A tryptophan sat on one of the target's strands, at the meeting point of both interface helices of the starting design, with more tryptophans nearby. The target was a bacterial protein containing an activator of Hsp90 ATPase homologue 1/2-like C-terminal domain, and the design was a 79-residue minibinder.

The target's sequence: MGTESAAAVEVVRSVSVPLPQAQTFELFAEVVVEPRSGGRWFERGVDGSECLWGRVAAWDPPRKVVLLWQIGADWQFDPNFETEVEVTFTDDGAGRTRVDLRHRNLERYGDSAEQMRAIFDDPSGWAGTLARFAGVAAETAHRKS

The starting binder's sequence: SNYYNFLKALLKVDSSGIFGIPRFLALRVFARKLMEEIEDTDSEEAKKYLKRILEVFEKNPGVDEEIERKIREFLEKYQ

Computed backbone of the complex, before any changes:
């Protein structure tokens, strides 16, 4: 048993969106094809092909979803590899919701951990993802106002 | 193994708005891998896929202006 464990490696990003918590969760749920614990997390192509990212580890509306990112450093799906993407939705006052995304367990990439962390933490990585989600949320709020 | 198989599937995804979240992240990574392969081997297949990635970013302006510009400049240099 070694005396050193890998330091936790993670990426944390947040946005505030102009929708109440439940509506924000429902909007996010539209990106998850099988929105339930044990469901698959994937995207579908126009020809019916699928790009599998992983699975849903926890489904706790309207507060939290935990997705498992199962893509290795070689950019292939590996059913025995897991990192966690936890997304939480917190009342942020004034009819707004704070969305916090935490991609943890990146130390499981071993020697590739810092490379993968830098990829996910790039401004166009999870931050860009949340910015696009916030744009959709703002449009949705305008429609419902 | 061969990341071209995964890239081909990724290029077929019909994503818009929120559904493009992991796609664009992955495409940026593959664009950089392809540029390295082209520098190393002048691969025509790699150039073909890099051009397809550029088309995706051009259809989605504002997603990653830096990588879009880099790919365009790179392809001009490599024909």
């Amino acid at each position: 048993m070694g005396t050193e464990s890998a330091a936790a490696v993670e990426v944390v990003r947040s946005v505030s969106v102009p929708l109440p918590q439940a509506q924000t969760f429902e909007l996010f749920a539209e990106v998850v094809v099988e929105p339930r614990s044990g469901g698959r997390w994937f995207e579908r192509g126009v020809d019916g092909s699928e790009c599998l990212w992983g699975r849903v580890a926890a489904w706790d509306p309207p507060r939290k979803v935990v997705l498992l990112w199962q893509i290795g450093a070689d950019w292939q799906f590996d059913p025995n590899f897991e990192t966690e993407v936890e997304v939480t939705f917190t009342d942020d006052g004034a009819g707004r919701t704070r969305v916090d995304l935490r991609h943890r367990n990146l130390e499981r990439y071993g020697d590739s951990a810092e490379q993968m962390r830098a990829i996910f933490d790039d401004p166009s990585g999870w931050a860009g993802t949340l910015a696009r989600f916030a744009g959709v949320a703002a449009e949705t709020a305008h429609r419902k106002s | 193994s061969n990341y071209y198989n995964f890239l081909k599937a990724l290029l077929k995804v019909d994503s818009s708005g929120i559904f493009g979240i992991p796609r664009f992240l992955a495409l940026r990574v593959f664009a950089r891998k392809l540029m390295e392969e082209i520098e190393d081997t002048d691969s025509e297949e790699a150039k073909k896929y890099l051009k397809r990635i550029l088309e995706v970013f051009e259809k989605n302006p504002g997603v990653d202006e830096e990588i879009e510009r880099k790919i365009r400049e790179f392809l001009e240099k490599y024909q």

Nothing here was measured: the structures were predicted, and every effect on binding was a computational judgement of the modelled interface.

That tryptophan was the target's W53, met by F6 and L10 from the binder's first helix and P22 from its second. The loop between those helices passed the target's E43 and V46, then set I18 against the target's L27, V31, F133 and V136. The second helix continued across the target's W75 and I119 toward D122. Each trial made substitutions in the parent, the best binder up to that point.

Trial 1, L25W+D64Y, ranked far worse. The binder's L25 had nestled among the target's W75, I119, F120 and G125, while its D64 hydrogen-bonded to the target's S124. The variant could not be placed reliably. Tryptophan may have been too bulky, though the tyrosine could share the blame.

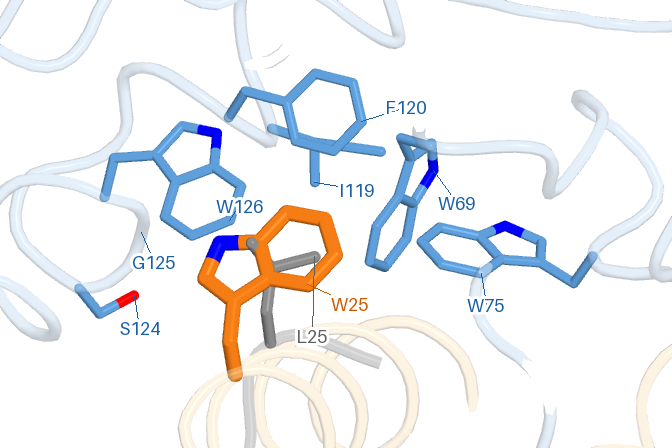
L25W near the target's W75, F120 and W126, with the old side chain gray, the new one orange and target residues blue. Each close-up shows one of several predicted models, with close polar atoms joined by dashes; the text goes by what most predictions agree on, which may be fewer bonds.

In trial 2, F19G+P22V+L25M, computed binding went up sharply, and this became the parent. Glycine gave up the phenylalanine's contact with the target's E30 and V31. Valine kept the proline's hold on the target's W53 and W69 and added W126 and E43, while methionine reached the target's W69 and W126. The binder's backbone at positions 21, 22 and 23 now hydrogen-bonded to the target's E43. Proline lacks a backbone NH, so replacing it plausibly opened this arrangement, but no substitution was tested alone.

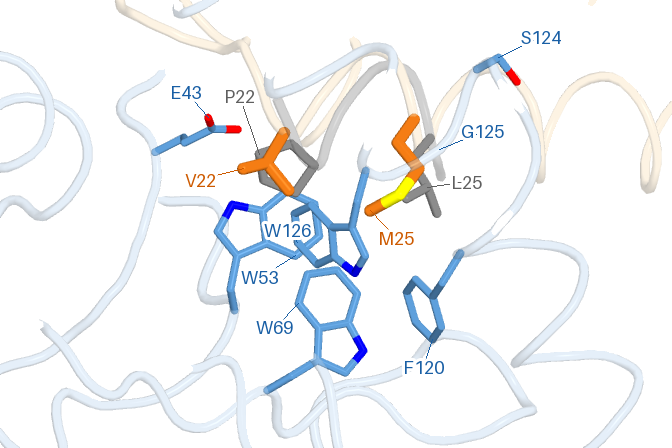
L25M and P22V with the target's E43, W53, W69, F120 and W126.

Trial 3, V13L+A26L, ranked level with the parent, which stayed. Leucine at 13 extended beyond the target's E43 to R44, C51 and W53, and leucine at 26 added the target's W69. However, the binder's F6 and L10 left the target's C51, and its I21 lost the bond to E43. Gains and losses may have cancelled.

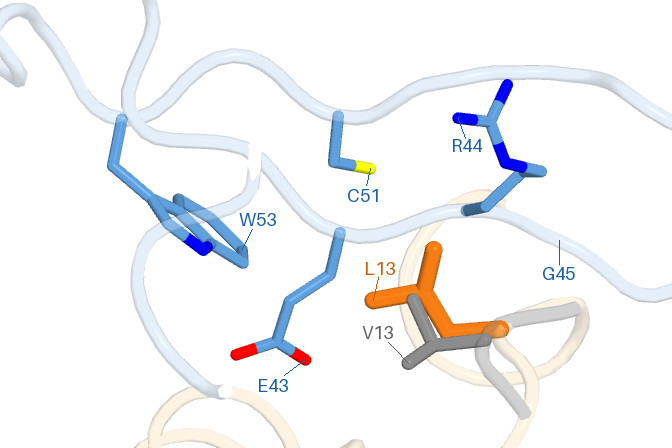
V13L beside the target's E43, R44, C51 and W53.

Trial 4, K12R+I21Q+D64G, was expected to be a much weaker binder. Arginine preserved the salt bridge to the target's D47 but not the backbone bond to V46. Glutamine hydrogen-bonded to the target's R132, yet abandoned isoleucine's contacts with V31, T129 and E43. Since the binder's D64 had only grazed the target, the polar side chain at 21 was a likelier culprit than the glycine.

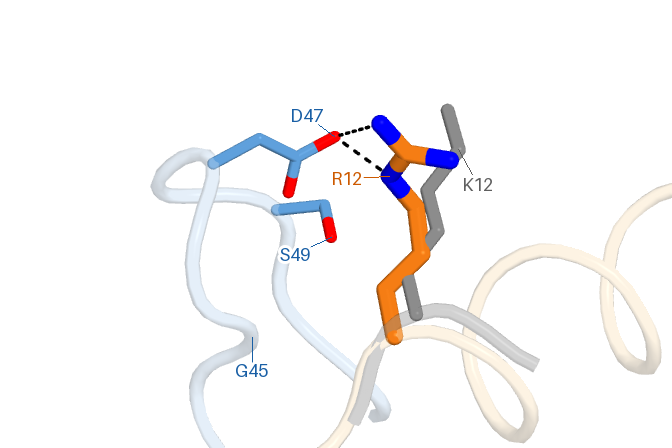
K12R next to the target's G45, D47 and S49.

Trial 5, N2L+F6L+F24N, left computed binding essentially unchanged and was not kept. Position 2 still just brushed the target's Q76. Leucine at 6 traded the target's C51, W53 and I71 for W75, and asparagine at 24 let go of the target's R132. Neither phenylalanine seemed indispensable.

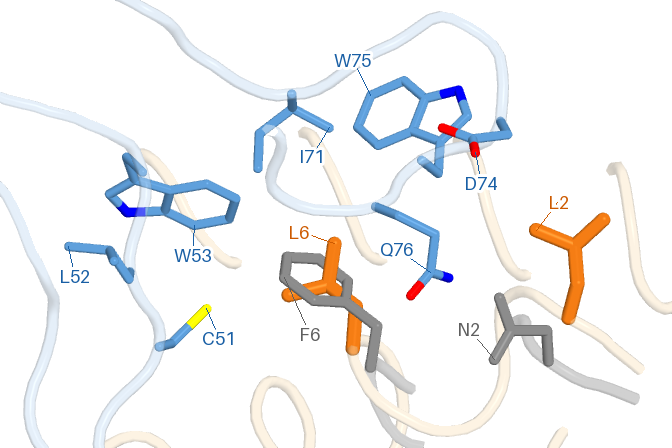
F6L and N2L near the target's C51, W53, I71, W75 and Q76.

Trial 6, I18V+A26K, ranked far lower, and no dependable binding arrangement emerged. The binder's I18 had rested against the target's E30, V31, F133 and V136, and its A26 against the target's W53 and W75. Valine may have underfilled the first patch, or lysine may have forced a charge between the tryptophans, where leucine had been tolerated.

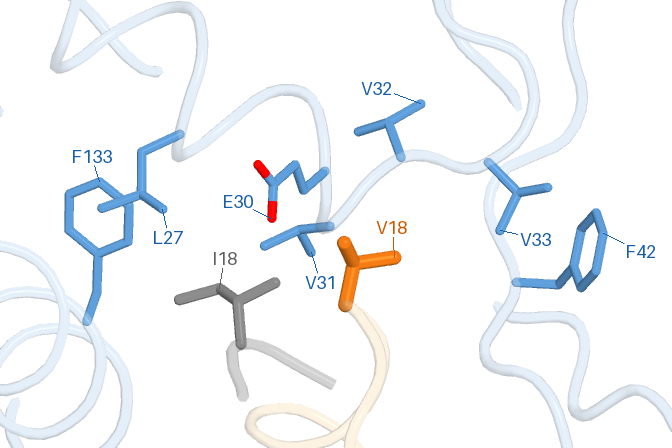
I18V near the target's L27, V31 and F133, with the variant laid onto the earlier design's pose.

With trial 7, L10Q+F24L, the ranking hardly moved, so the parent remained. Glutamine largely withdrew from the target's C51 and W53, while leucine at 24 maintained contact with the target's R132. The binder's D14 lost a backbone bond to the target's R44, but new polar links, including a salt bridge from the binder's R32 to the target's D122, perhaps compensated.

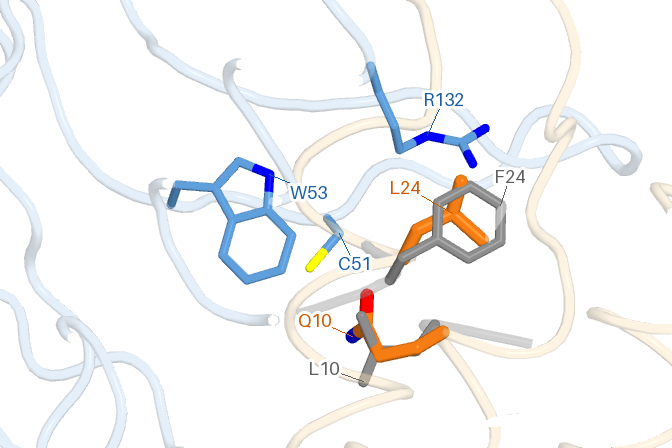
L10Q and F24L with the target's C51, W53 and R132.

Trial 8, D14G alone, was expected to hurt. Aspartate had leaned on the target's V46 and made a backbone bond with R44, whereas glycine only skimmed that stretch. The same bond had vanished harmlessly in trial 7, so the missing side chain or a floppier loop probably contributed.

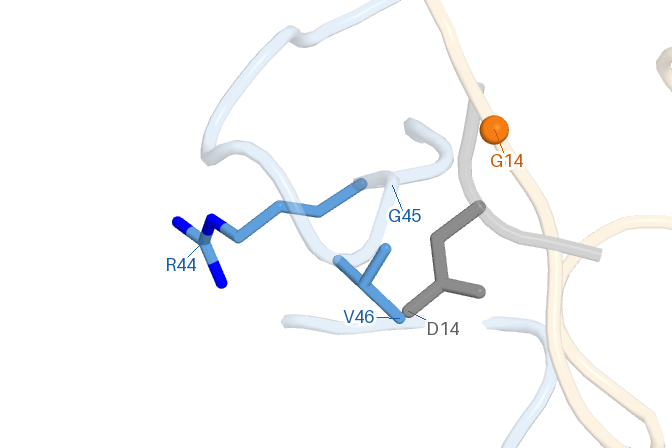
D14G alongside the target's R44, G45 and V46.

Computed binding fell steeply in trial 9, K12M+M25Y+R28K, and the binder shifted. Methionine at 12 could not form the salt bridge to the target's D47, and lysine at 28 lost touch with the target's S124. Tyrosine left the pocket formed by the target's W69, F120, G125 and W126 to lie against I119 and D122. As in trial 1, a large ring at 25 may not have fitted.

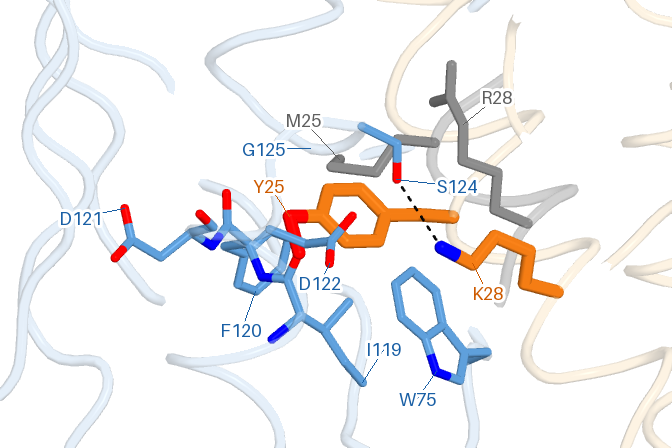
M25Y and R28K near the target's I119, F120, D122 and S124.

Trial 10, D14L+V22Y+V29L, ranked much worse and yielded no trustworthy pose. The binder's D14 had met the target's R44 and V46, and its V29 the target's W75 and I119. Its V22 had been enclosed by the target's E43, W53, W69 and W126, so crowding by tyrosine was a reasonable, unproven explanation.

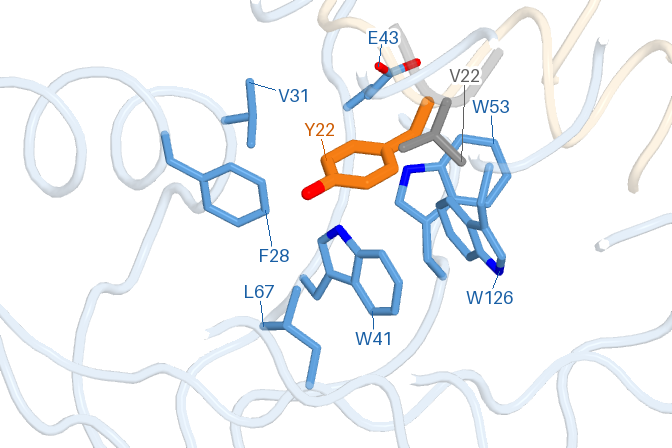
V22Y among the target's W41, E43, W53 and W126.

Trial 11, I21Q+M25T, was expected to be a far weaker binder, and it adopted a different pose. Glutamine again held only the target's R132. Threonine moved from methionine's aromatic pocket to the target's D122, S124 and G125, hydrogen-bonding to the S124 backbone. These new polar bonds apparently could not repay the lost hydrophobic contact.

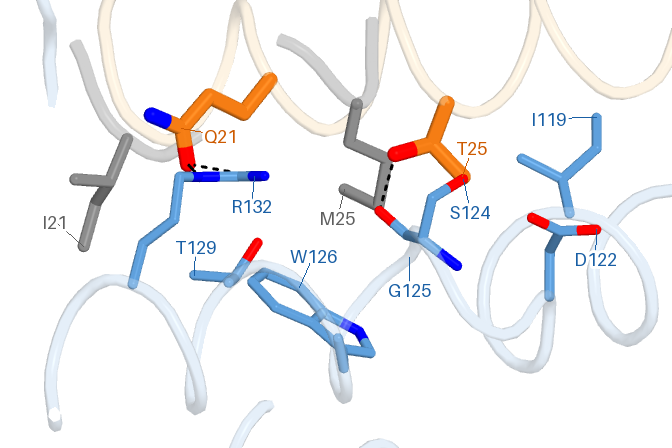
M25T and I21Q with the target's S124, G125, W126 and R132.

Trial 12, I21L+F30L, ranked higher and became the parent. Leucine at 21 retained the target's V31 and R132 and the backbone bond to E43, while exchanging T129 for F133. Leucine at 30 met the target's W75, as phenylalanine had. A better hydrophobic fit at 21 was plausible, although the substitutions were never separated.

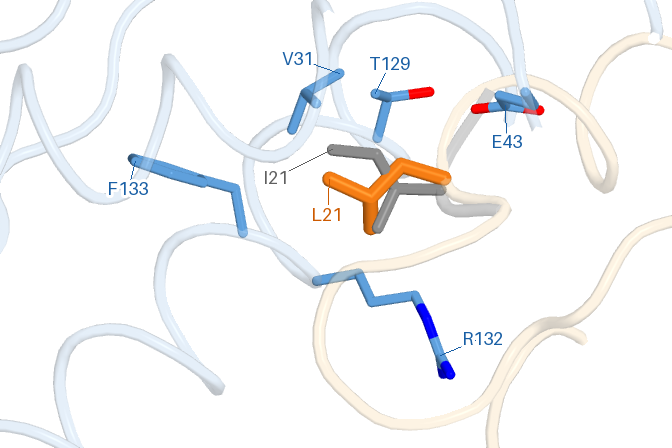
I21L among the target's V31, E43, T129, R132 and F133.

Trial 13, L10H+L21R+R28K, sent computed binding down sharply. Histidine still touched the target's C51 and W53, and lysine swapped the target's S124 for a salt bridge with D122. Arginine at 21 lost the target's V31, F133 and E43 and brought its positive charge close to the target's R132, the most evident liability.

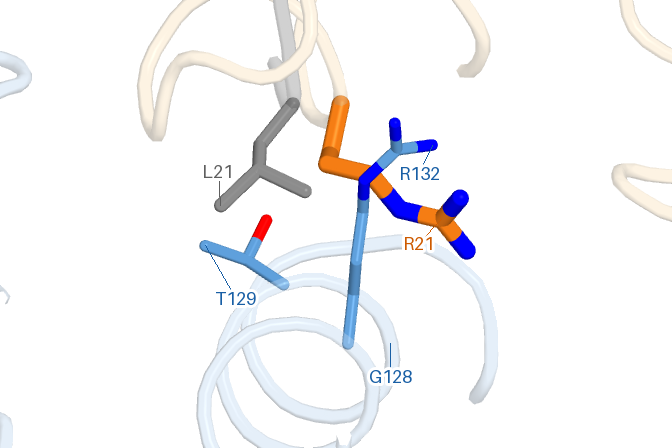
L21R near the target's G128, T129 and R132, with the old binder laid onto the new pose.

Trial 14, V13A+F24Q, ranked lower. Alanine lost valine's contact with the target's E43, and the neighbouring binder residue K12 lost its bonds to the target's V46 and D47. Glutamine at 24 scarcely reached the target's R132. Because asparagine at 24 had been tolerated, suspicion fell mainly on the alanine.

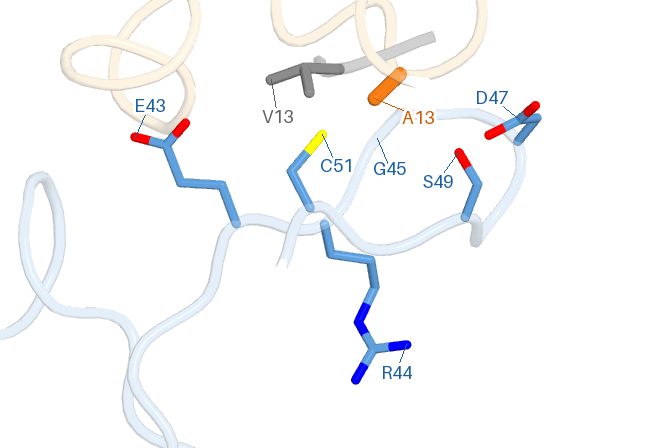
V13A beside the target's E43, G45, D47 and C51.

Trial 15, R23H alone, was expected to help, and it was carried forward. Histidine preserved the backbone bond to the target's E43 and added contact with W53. Its ring lying against the tryptophan probably explained the gain, even though the binder's M25 slipped away from the target's W69.

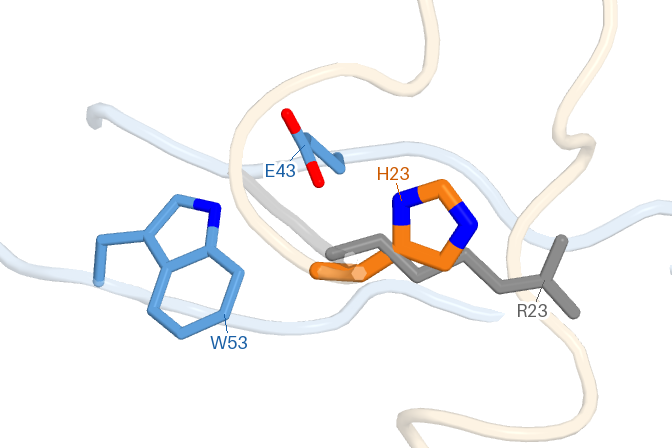
R23H with the target's E43 and W53.

Trial 16, S15W+L21H+V22I, ranked far below the parent. Tryptophan lost serine's backbone bond to the target's R132 and found no lasting partner. Histidine at 21 left the target's V31 and F133 for G128 and T129, while isoleucine at 22 kept the target's W53 and W126 but lost W69. The backbone bonds from binder positions 21 to 23 to the target's E43 all disappeared, suggesting that the turn had been dislodged.

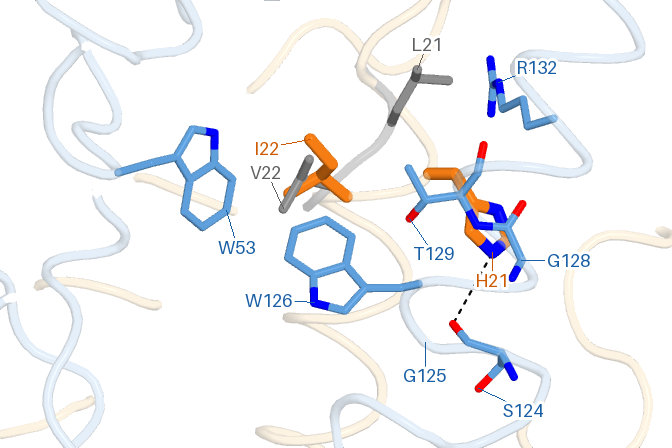
V22I and L21H near the target's W53, W126, T129 and R132.

Trial 17, F6E+H23I, was expected to hurt greatly. Glutamate replaced phenylalanine's contacts with the target's C51, W53, I71 and W75 with a hydrogen bond to Q76. Isoleucine at 23 kept the target's E43 and W53, though the binder's loop lost contacts elsewhere. Since leucine had been acceptable at 6, a charge beside this hydrophobic surface was the likelier problem.

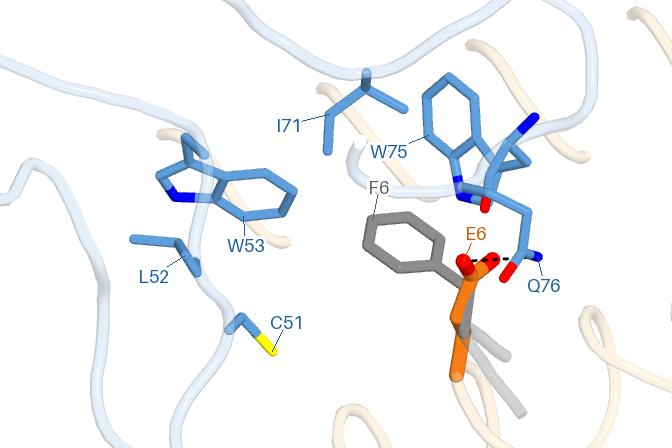
F6E near the target's C51, W53, I71, W75 and Q76.

The best design overall came from trial 15 and carried F19G+I21L+P22V+R23H+L25M+F30L. It ranked far better than the start, with a confidently predicted interface.

Its sequence: SNYYNFLKALLKVDSSGIGGLVHFMALRVLARKLMEEIEDTDSEEAKKYLKRILEVFEKNPGVDEEIERKIREFLEKYQ

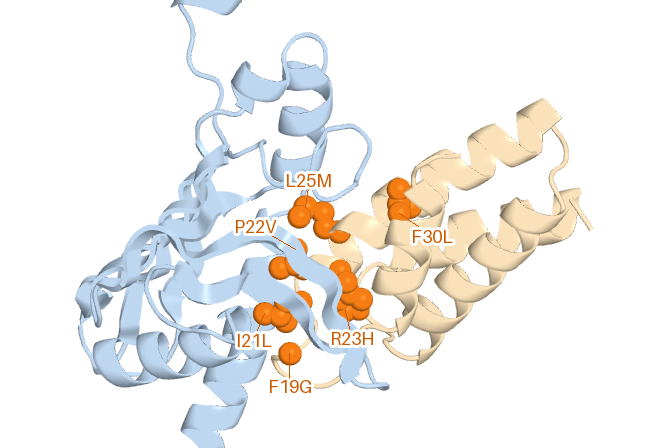
The whole final complex, with the target pale blue, the binder pale orange and side chains that differed from the start as orange spheres.

The predictions favored a binder whose turn at positions 21 to 23 offered its backbone to the target's E43, surrounded by well-sized hydrophobic side chains. The preferred set was leucine at 21 against the target's V31 and F133, compact valine at 22 among its tryptophans, histidine at 23 on W53, and flexible methionine at 25 against F120 and W126. Support came from the binder's I18, nonpolar residues at 6, 13, 26, 29 and 30, and K12 and D14 along the target's R44 to D47 stretch. Binder positions 2, 10 and 24 looked more forgiving.

Computed binding went down in variants with polar or charged residues at binder position 21, large rings at 22 or 25, threonine at 25, charges at 6 or 26, or trimmed side chains at 13, 14 or 18. Of those warnings, only D14G was tested alone. Across the trials, the predictions favored keeping the target's hydrophobic patches covered over trading that cover for a new hydrogen bond.